# Substitutions in a minibinder against a PRD domain-containing protein

A tyrosine on a helix of the target, a PRD domain-containing protein from Lactobacillaceae, lies amid the hydrophobic and charged side chains that face an 83-residue minibinder. All structures and binding effects described here are inferred by computation, not observed.

Target sequence: MVGKLPINSKYRSAIKKLTSIVTYQLAIDIDRESLDYNRFVTHLKFFWQYMMYNNEKQSIGDLSNDMLAIIKGKKVAAYECALKIKTFIHQTYNYDLSNEDLLYMTIHIARITENTGRQHDEV

Starting binder: NEDERLRRLIRRQIRKRARKIGIPVSEDFFRALKNESDFLDALFMFRPEPFIYNFPELFGPEEAKEALQPLPESYGFDFEDFF

Co-folded model of the target and the binder:
């Protein structure tokens, strides 16, 4: 991992808060041992570094916009949750999530939500 | 139709990111993606990393490979309620 920074209470508290927004908005219990949860937390870790240390966005052109337009219709609840995260981050850190940020946030939220539902099955 | 368009967009995005960081991606990689979950996993493999897509000249091949590697199966985080 490039740009290793101290992973201390402020960063961990932000990750916890963002995770709480997901559990609250979607009314789910997240399996914190799942691969999808670990991927989500890693995404939040790198997103945090983006937000704190890189003010210029990588432009992927319209591909992120086009993908998000499709994904938000396929993952409506996850997208609505990602919008709540966008509002929280704007209010707390004065950072405006891009469509690329929303795309990845939506995908990760959808994955942990769908994984949680699949973990509900018992033998 | 929209599912096929999404898959096409994901392939193009991965190729763009892979080219930017100097990691080759073959057609065989894309042929292995069979369903939506596979495509989303592949998009996650090429997730944005801090600095790597903006400053590829600052990373050697090994750092780029590490940025793309999957997470360990167990991941030690201390999480607290916050601020």
């Amino acid at each position: 991992m490039v740009g290793k920074l101290p992973i201390n209470s402020k960063y961990r508290s932000a990750i916890k808060k963002l995770t709480s927004i997901v559990t609250y908005q979607l009314a789910i219990d997240i399996d914190r041992e799942s691969l999808d949860y670990n991927r989500f937390v890693t995404h939040l870790k790198f997103f945090w570094q983006y937000m704190m240390y890189n003010n210029e966005k990588q432009s992927i052109g319209d591909l992120s916009n086009d993908m998000l337009a499709i994904i938000k219709g396929k993952k409506v609840a996850a997208y609505e949750c990602a919008l709540k995260i966008k509002t929280f981050i704007h209010q707390t850190y004065n950072y405006d999530l891009s469509n690329e940020d929303l795309l990845y946030m939506t995908i990760h939220i959808a994955r942990i939500t769908e994984n949680t539902g699949r973990q509900h099955d018992e033998v | 139709n929209e599912d096929e368009r999404l898959r096409r967009l994901i392939r193009r995005q991965i190729r763009k990111r892979a080219r930017k960081i100097g990691i080759p991606v073959s057609e065989d990689f894309f042929r292995a993606l069979k369903n939506e979950s596979d495509f989303l996993d592949a998009l996650f493999m090429f997730r944005p990393e801090p600095f790597i897509y903006n400053f590829p000249e600052l990373f050697g091949p090994e750092e780029a490979k590490e940025a793309l590697q999957p997470l360990p199966e167990s991941y030690g985080f201390d999480f607290e309620d916050f601020f």

That tyrosine is Tyr104. The binder's helix 3 initially covers it and the nearby Ile107 and His108, while helix 1 runs along target Leu63, Met67 and Ile70. Each mutant is made from, and compared with, the reference, meaning the best design so far.

## P50V, K65V and F82I

In terms of binding, P50V with K65V and F82I presumably makes the binder inferior to the reference. Binder Pro50, in helix 4, only grazes target Tyr50, and the other two positions have no stable contact. The mutant cannot be placed reliably, and these sparse contacts do not explain why.

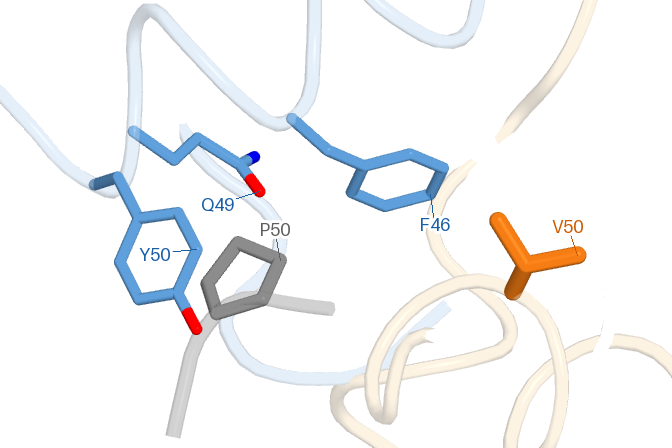
P50V near target Phe46, Gln49 and Tyr50, overlaid on the earlier pose, with the old side chain gray, the new one orange and target residues blue. The close-ups each come from a single predicted structure, whose polar contacts are dashed; only those that persist from model to model count as bonds in the text.

## F44L and P50V

F44L with P50V is predicted to strengthen binding. In helix 3, binder Phe44 rests on target His108, whereas Leu44 also reaches Tyr104 and Ile107, perhaps because a branched, flexible side chain fits between them better than a rigid ring. Val50 meets target Phe46, and the binder shifts, parting its Phe51 from target Tyr53. Neither substitution is tested alone, and both are carried forward.

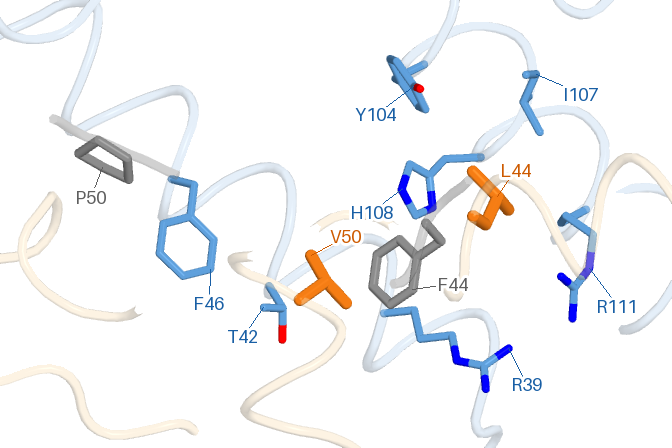
F44L and P50V with target Phe46, Tyr104, Ile107 and His108.

## L6K and F83M

The binder bearing L6K and F83M is expected to stick far worse than the reference. Leu6 of helix 1 nestles among target Met67, Ile70, Ile71 and Lys74, and the terminal Phe83 touches target Val41. No dependable pose emerges. Lysine would bring a charge into a hydrophobic patch beside another lysine, a plausible cause.

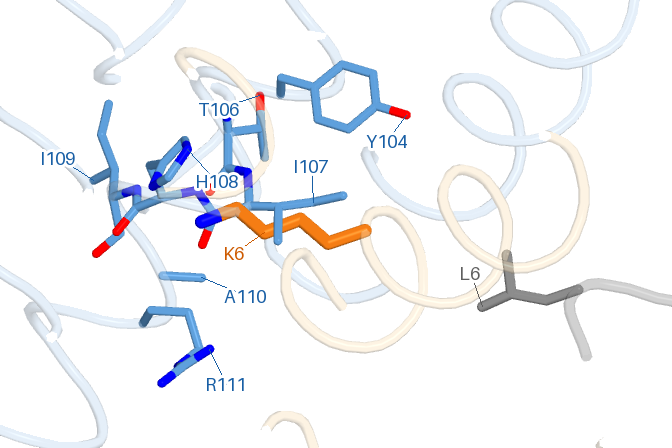
L6K overlaid on the earlier pose, with target Tyr104, Ile107, His108 and Arg111.

## K16Y and L44R

The K16Y/L44R mutant is a much weaker predicted binder than the reference. Binder Lys16, in helix 1, merely brushes target Ile60 and Leu63, while Leu44 sits against Tyr104, Ile107 and His108. The mutant's placement is uncertain. Arg44 probably suits that largely nonpolar surface poorly, especially with target Arg39 and Arg111 nearby.

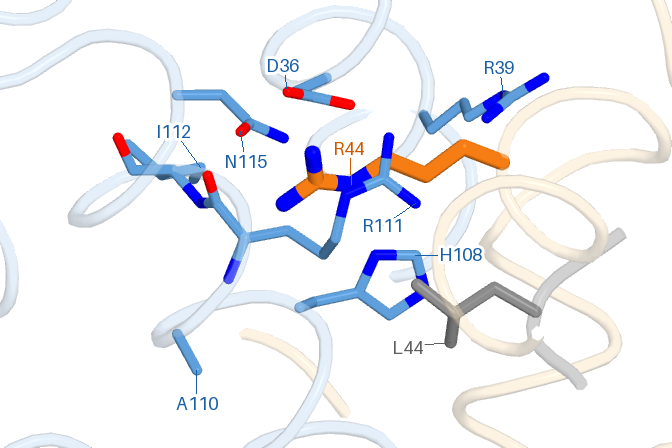
L44R overlaid on the earlier pose, near target Arg39, His108 and Arg111.

## E36A and F83I

E36A with F83I presumably leaves the binder inferior to the reference. Alanine cannot form the salt bridges from Glu36 of helix 3 to target Lys74 and Lys75, and Ile83 loses the contact with target Val41. The pose shifts, separating binder Val50 from target Phe46. Any of these losses could contribute.

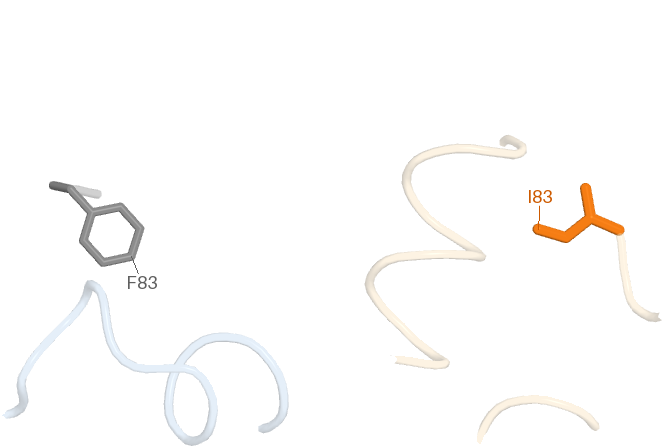
F83I with the old binder laid onto the new pose and no target residue close enough to draw.

## L9P, L43E and Y53F

L9P, L43E and Y53F together are computed to weaken binding greatly. In the reference, binder Leu9 lies on target Asp66 and Met67, Leu43 spans Met67 and Tyr104, and the binder's Tyr53, in helix 4, meets Thr42 and Phe46. The mutant yields no trustworthy complex. Proline may disrupt helix 1, and glutamate would put a charge in the hydrophobic center.

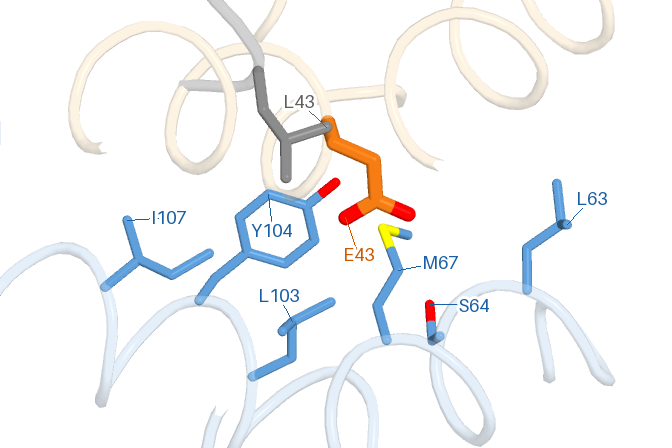
L43E overlaid on the earlier pose, near target Met67, Tyr104 and Ile107.

## Q13I and L44Y

With Q13I and L44Y, the binder is predicted to hold the target far less well. Gln13 of helix 1 lies against target Leu63 and Met67, and Leu44 against Tyr104, Ile107 and His108, but the mutant's contacts cannot be assigned reliably. Tyrosine restores a ring at 44 and adds a hydroxyl, which may fit poorly, although Q13I could also be responsible.

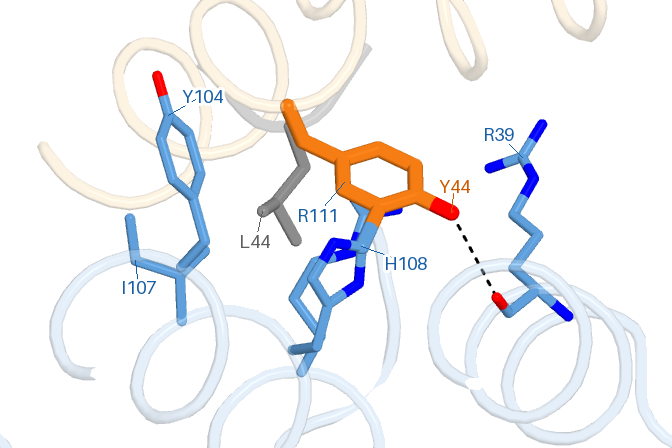
L44Y with target Tyr104, Ile107, His108 and Arg111.

## K16R, D78N and F79L

The K16R/D78N/F79L mutant is a stronger predicted binder than the reference. Where Lys16 only skims the target, Arg16 forms a salt bridge with target Asp62 in a shifted pose, plausibly helped by its longer reach. In the binder's terminal loop, position 78 stays unengaged and Leu79 gives up a faint contact with target Val41. The bridge is a likely but unisolated contributor, and all three substitutions are kept.

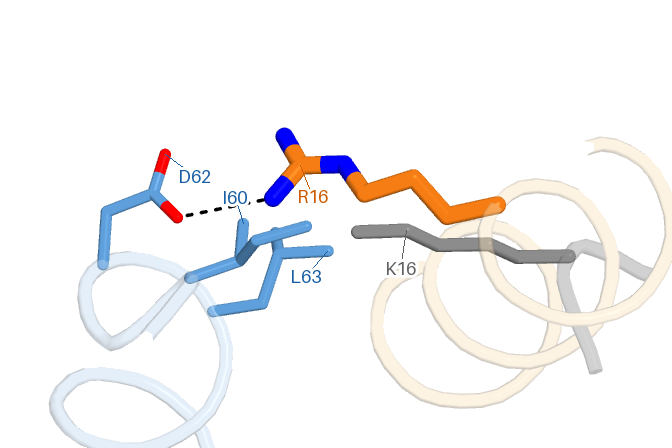
K16R with target Ile60, Asp62 and Leu63.

## R5L and L71F

R5L with L71F presumably leaves binding on par with the reference, which is retained. In helix 1, Leu5 keeps the contact with target Ile70 but lacks Arg5's salt bridge to Asp66. Loop residue 71 loses its marginal touch on target Gln49, and the shifted pose breaks the Arg16 bridge to target Asp62. These bridges therefore seem individually dispensable.

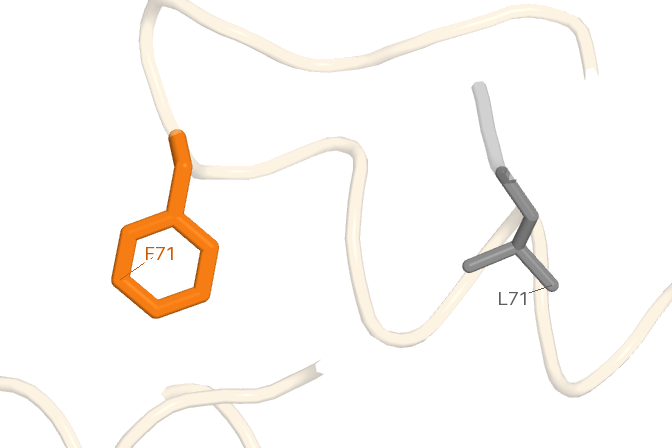
L71F with the old binder laid onto the new pose and no target residue close enough to draw.

## L6V and L40R

L6V with L40R sharply weakens predicted binding, leaving the pose unresolved. Valine is hydrophobic but may be too short to fill Leu6's place among target Met67, Ile70, Ile71 and Lys74. In helix 3, Arg40 puts a charge where leucine covers target Ile107. Either change could account for the result.

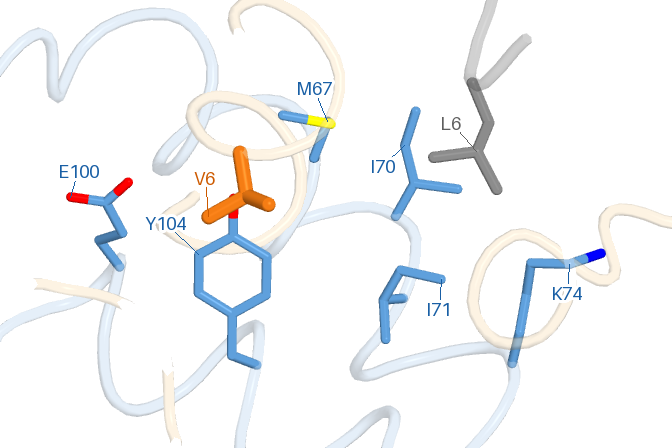
L6V overlaid on the earlier pose, with target Met67, Ile70, Ile71 and Lys74.

## L9F and L43I

The binder bearing L9F and L43I is expected to stick much worse than the reference, and no credible pose is found. Both binder leucines contact target Met67, with Leu9 also on Asp66 and Leu43 on Tyr104. The replacements remain hydrophobic, which suggests that shape matters: phenylalanine is bulkier, and isoleucine branches closer to the backbone.

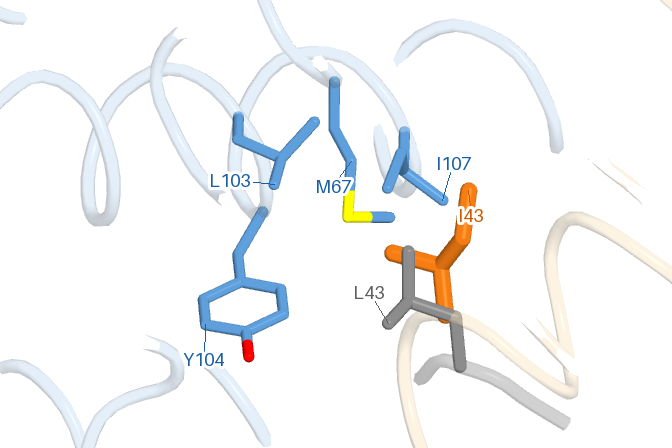
L43I with target Met67, Leu103, Tyr104 and Ile107.

## R5S, L9E and I10M

The R5S/L9E/I10M mutant is a far weaker binder in the model. Ser5 abandons target Asp66 and Ile70. Glu9 leaves Met67 for Ile70 and sits near Asp66, whose like charge probably repels it. Met10 engages target Met67 more fully than Ile10, but the binder moves, and its Leu6, Arg12 and Glu36 lose target Ile71, Leu63 and Lys74, respectively.

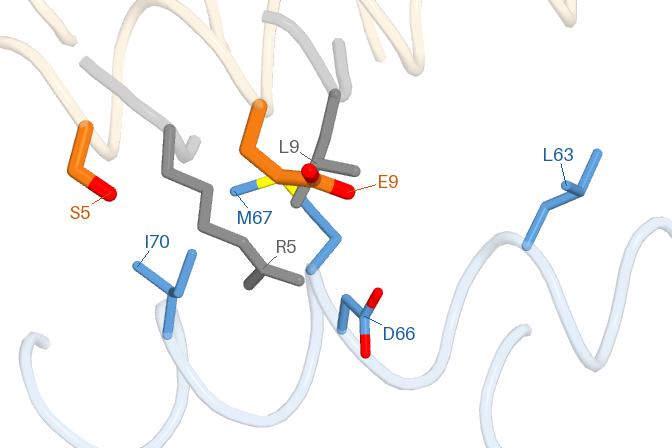
L9E and R5S with target Leu63, Asp66, Met67 and Ile70.

## E49R and P72K

E49R with P72K presumably puts the binder level with the reference, so neither is kept. Arg49 in helix 4 loses Glu49's contact with target Phe46, and loop position 72 remains unengaged. The shifted pose also lacks the Arg16 bridge to target Asp62 and the Arg47 hydrogen bond to target His43, suggesting that these contacts are not essential.

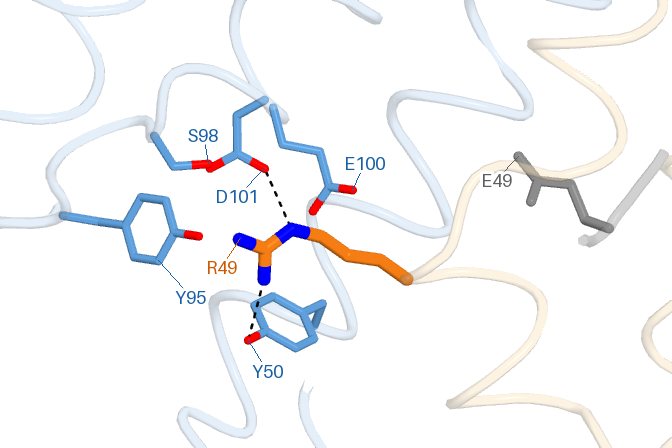
E49R with the old binder laid onto the new pose, near target Tyr50, Glu100 and Asp101.

## A67I and P70E

A67I with P70E is predicted to strengthen binding, and both are carried forward. Neither position, in the binder's helix 5, contacts the target consistently before or after. The pose shifts, however, and binder Phe77 settles against target Phe46. The effect may be indirect, through the positioning of the terminal loop.

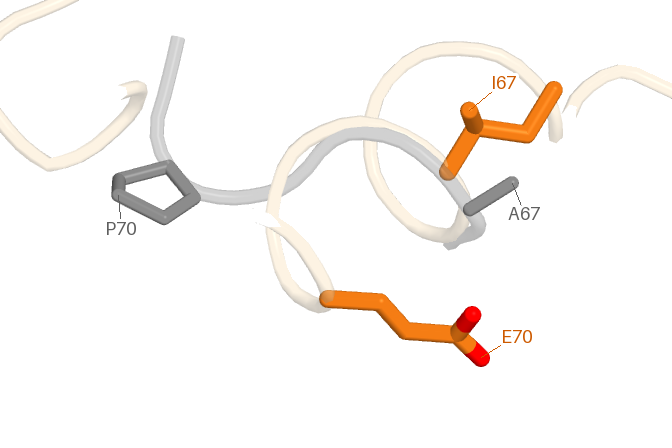
P70E and A67I with the old binder laid onto the new pose and no target residue close enough to draw.

## L9Q and R12S

The binder bearing L9Q and R12S is computed to stick far worse than the reference and has no well-defined pose. Glutamine replaces the leucine on target Asp66 and Met67 with a polar group, and serine is probably too short to reach target Leu63 as Arg12 does. Helix 1 likely loses nonpolar contact.

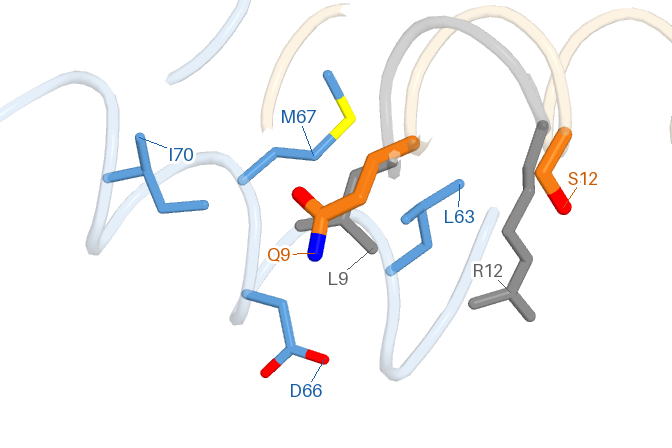
L9Q and R12S with target Leu63, Asp66, Met67 and Ile70.

## R12K and P61E

The R12K/P61E mutant is a weaker predicted binder than the reference. Lys12 still lies on target Leu63, and position 61 in helix 5 remains unengaged. Binder Arg16 and Val50 gain contacts with target Ile60 and His43, and Arg47 gains a salt bridge to target Asp101. The contacts do not explain the decline.

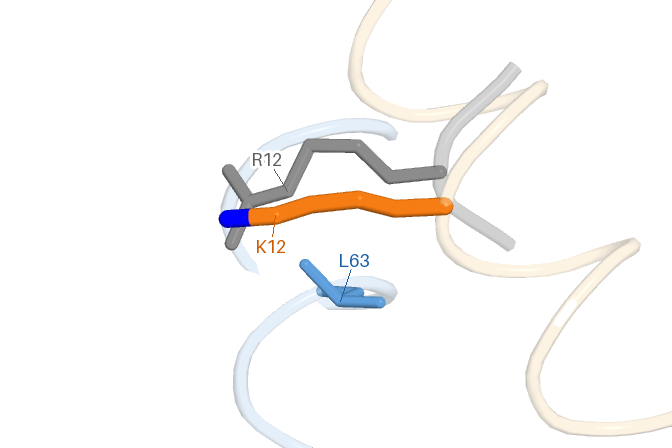
R12K with target Leu63.

## The resulting design and what the target favors

The best design carries K16R, F44L, P50V, A67I, P70E, D78N and F79L. It is predicted to bind far better than the starting binder, with a confidently modelled interface.

Final binder: NEDERLRRLIRRQIRRRARKIGIPVSEDFFRALKNESDFLDALLMFRPEVFIYNFPELFGPEEAKEILQELPESYGFNLEDFF

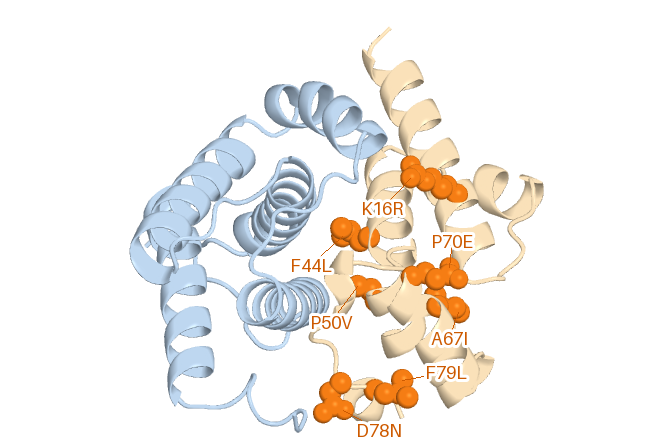
The final complex, with the target pale blue, the binder pale orange and side chains that differ from the start as orange spheres.

The predictions favor leucines at binder positions 6, 9, 40, 43 and 44, covering target Met67, Ile70, Ile71, Tyr104, Ile107 and His108. Every mutant that replaces one of them fares far worse, although each also carries other substitutions. Charges, polar groups, proline and even differently shaped hydrophobic residues are best avoided there.

Around this core, the modelled interface pairs opposite charges: binder Asp3 and Glu36 with target Lys74, Glu36 with Lys75, Asp41 with Arg39 and Arg111, and Arg17 with Glu100. Binder Arg5 and Arg16 pair with target Asp66 and Asp62, though these bridges appear less critical, and an acid beside Asp66 looks unfavorable. Finally, the predictions favor the long Arg12 over target Leu63, and aromatic residues at binder positions 53, 77 and 82 around target Phe46.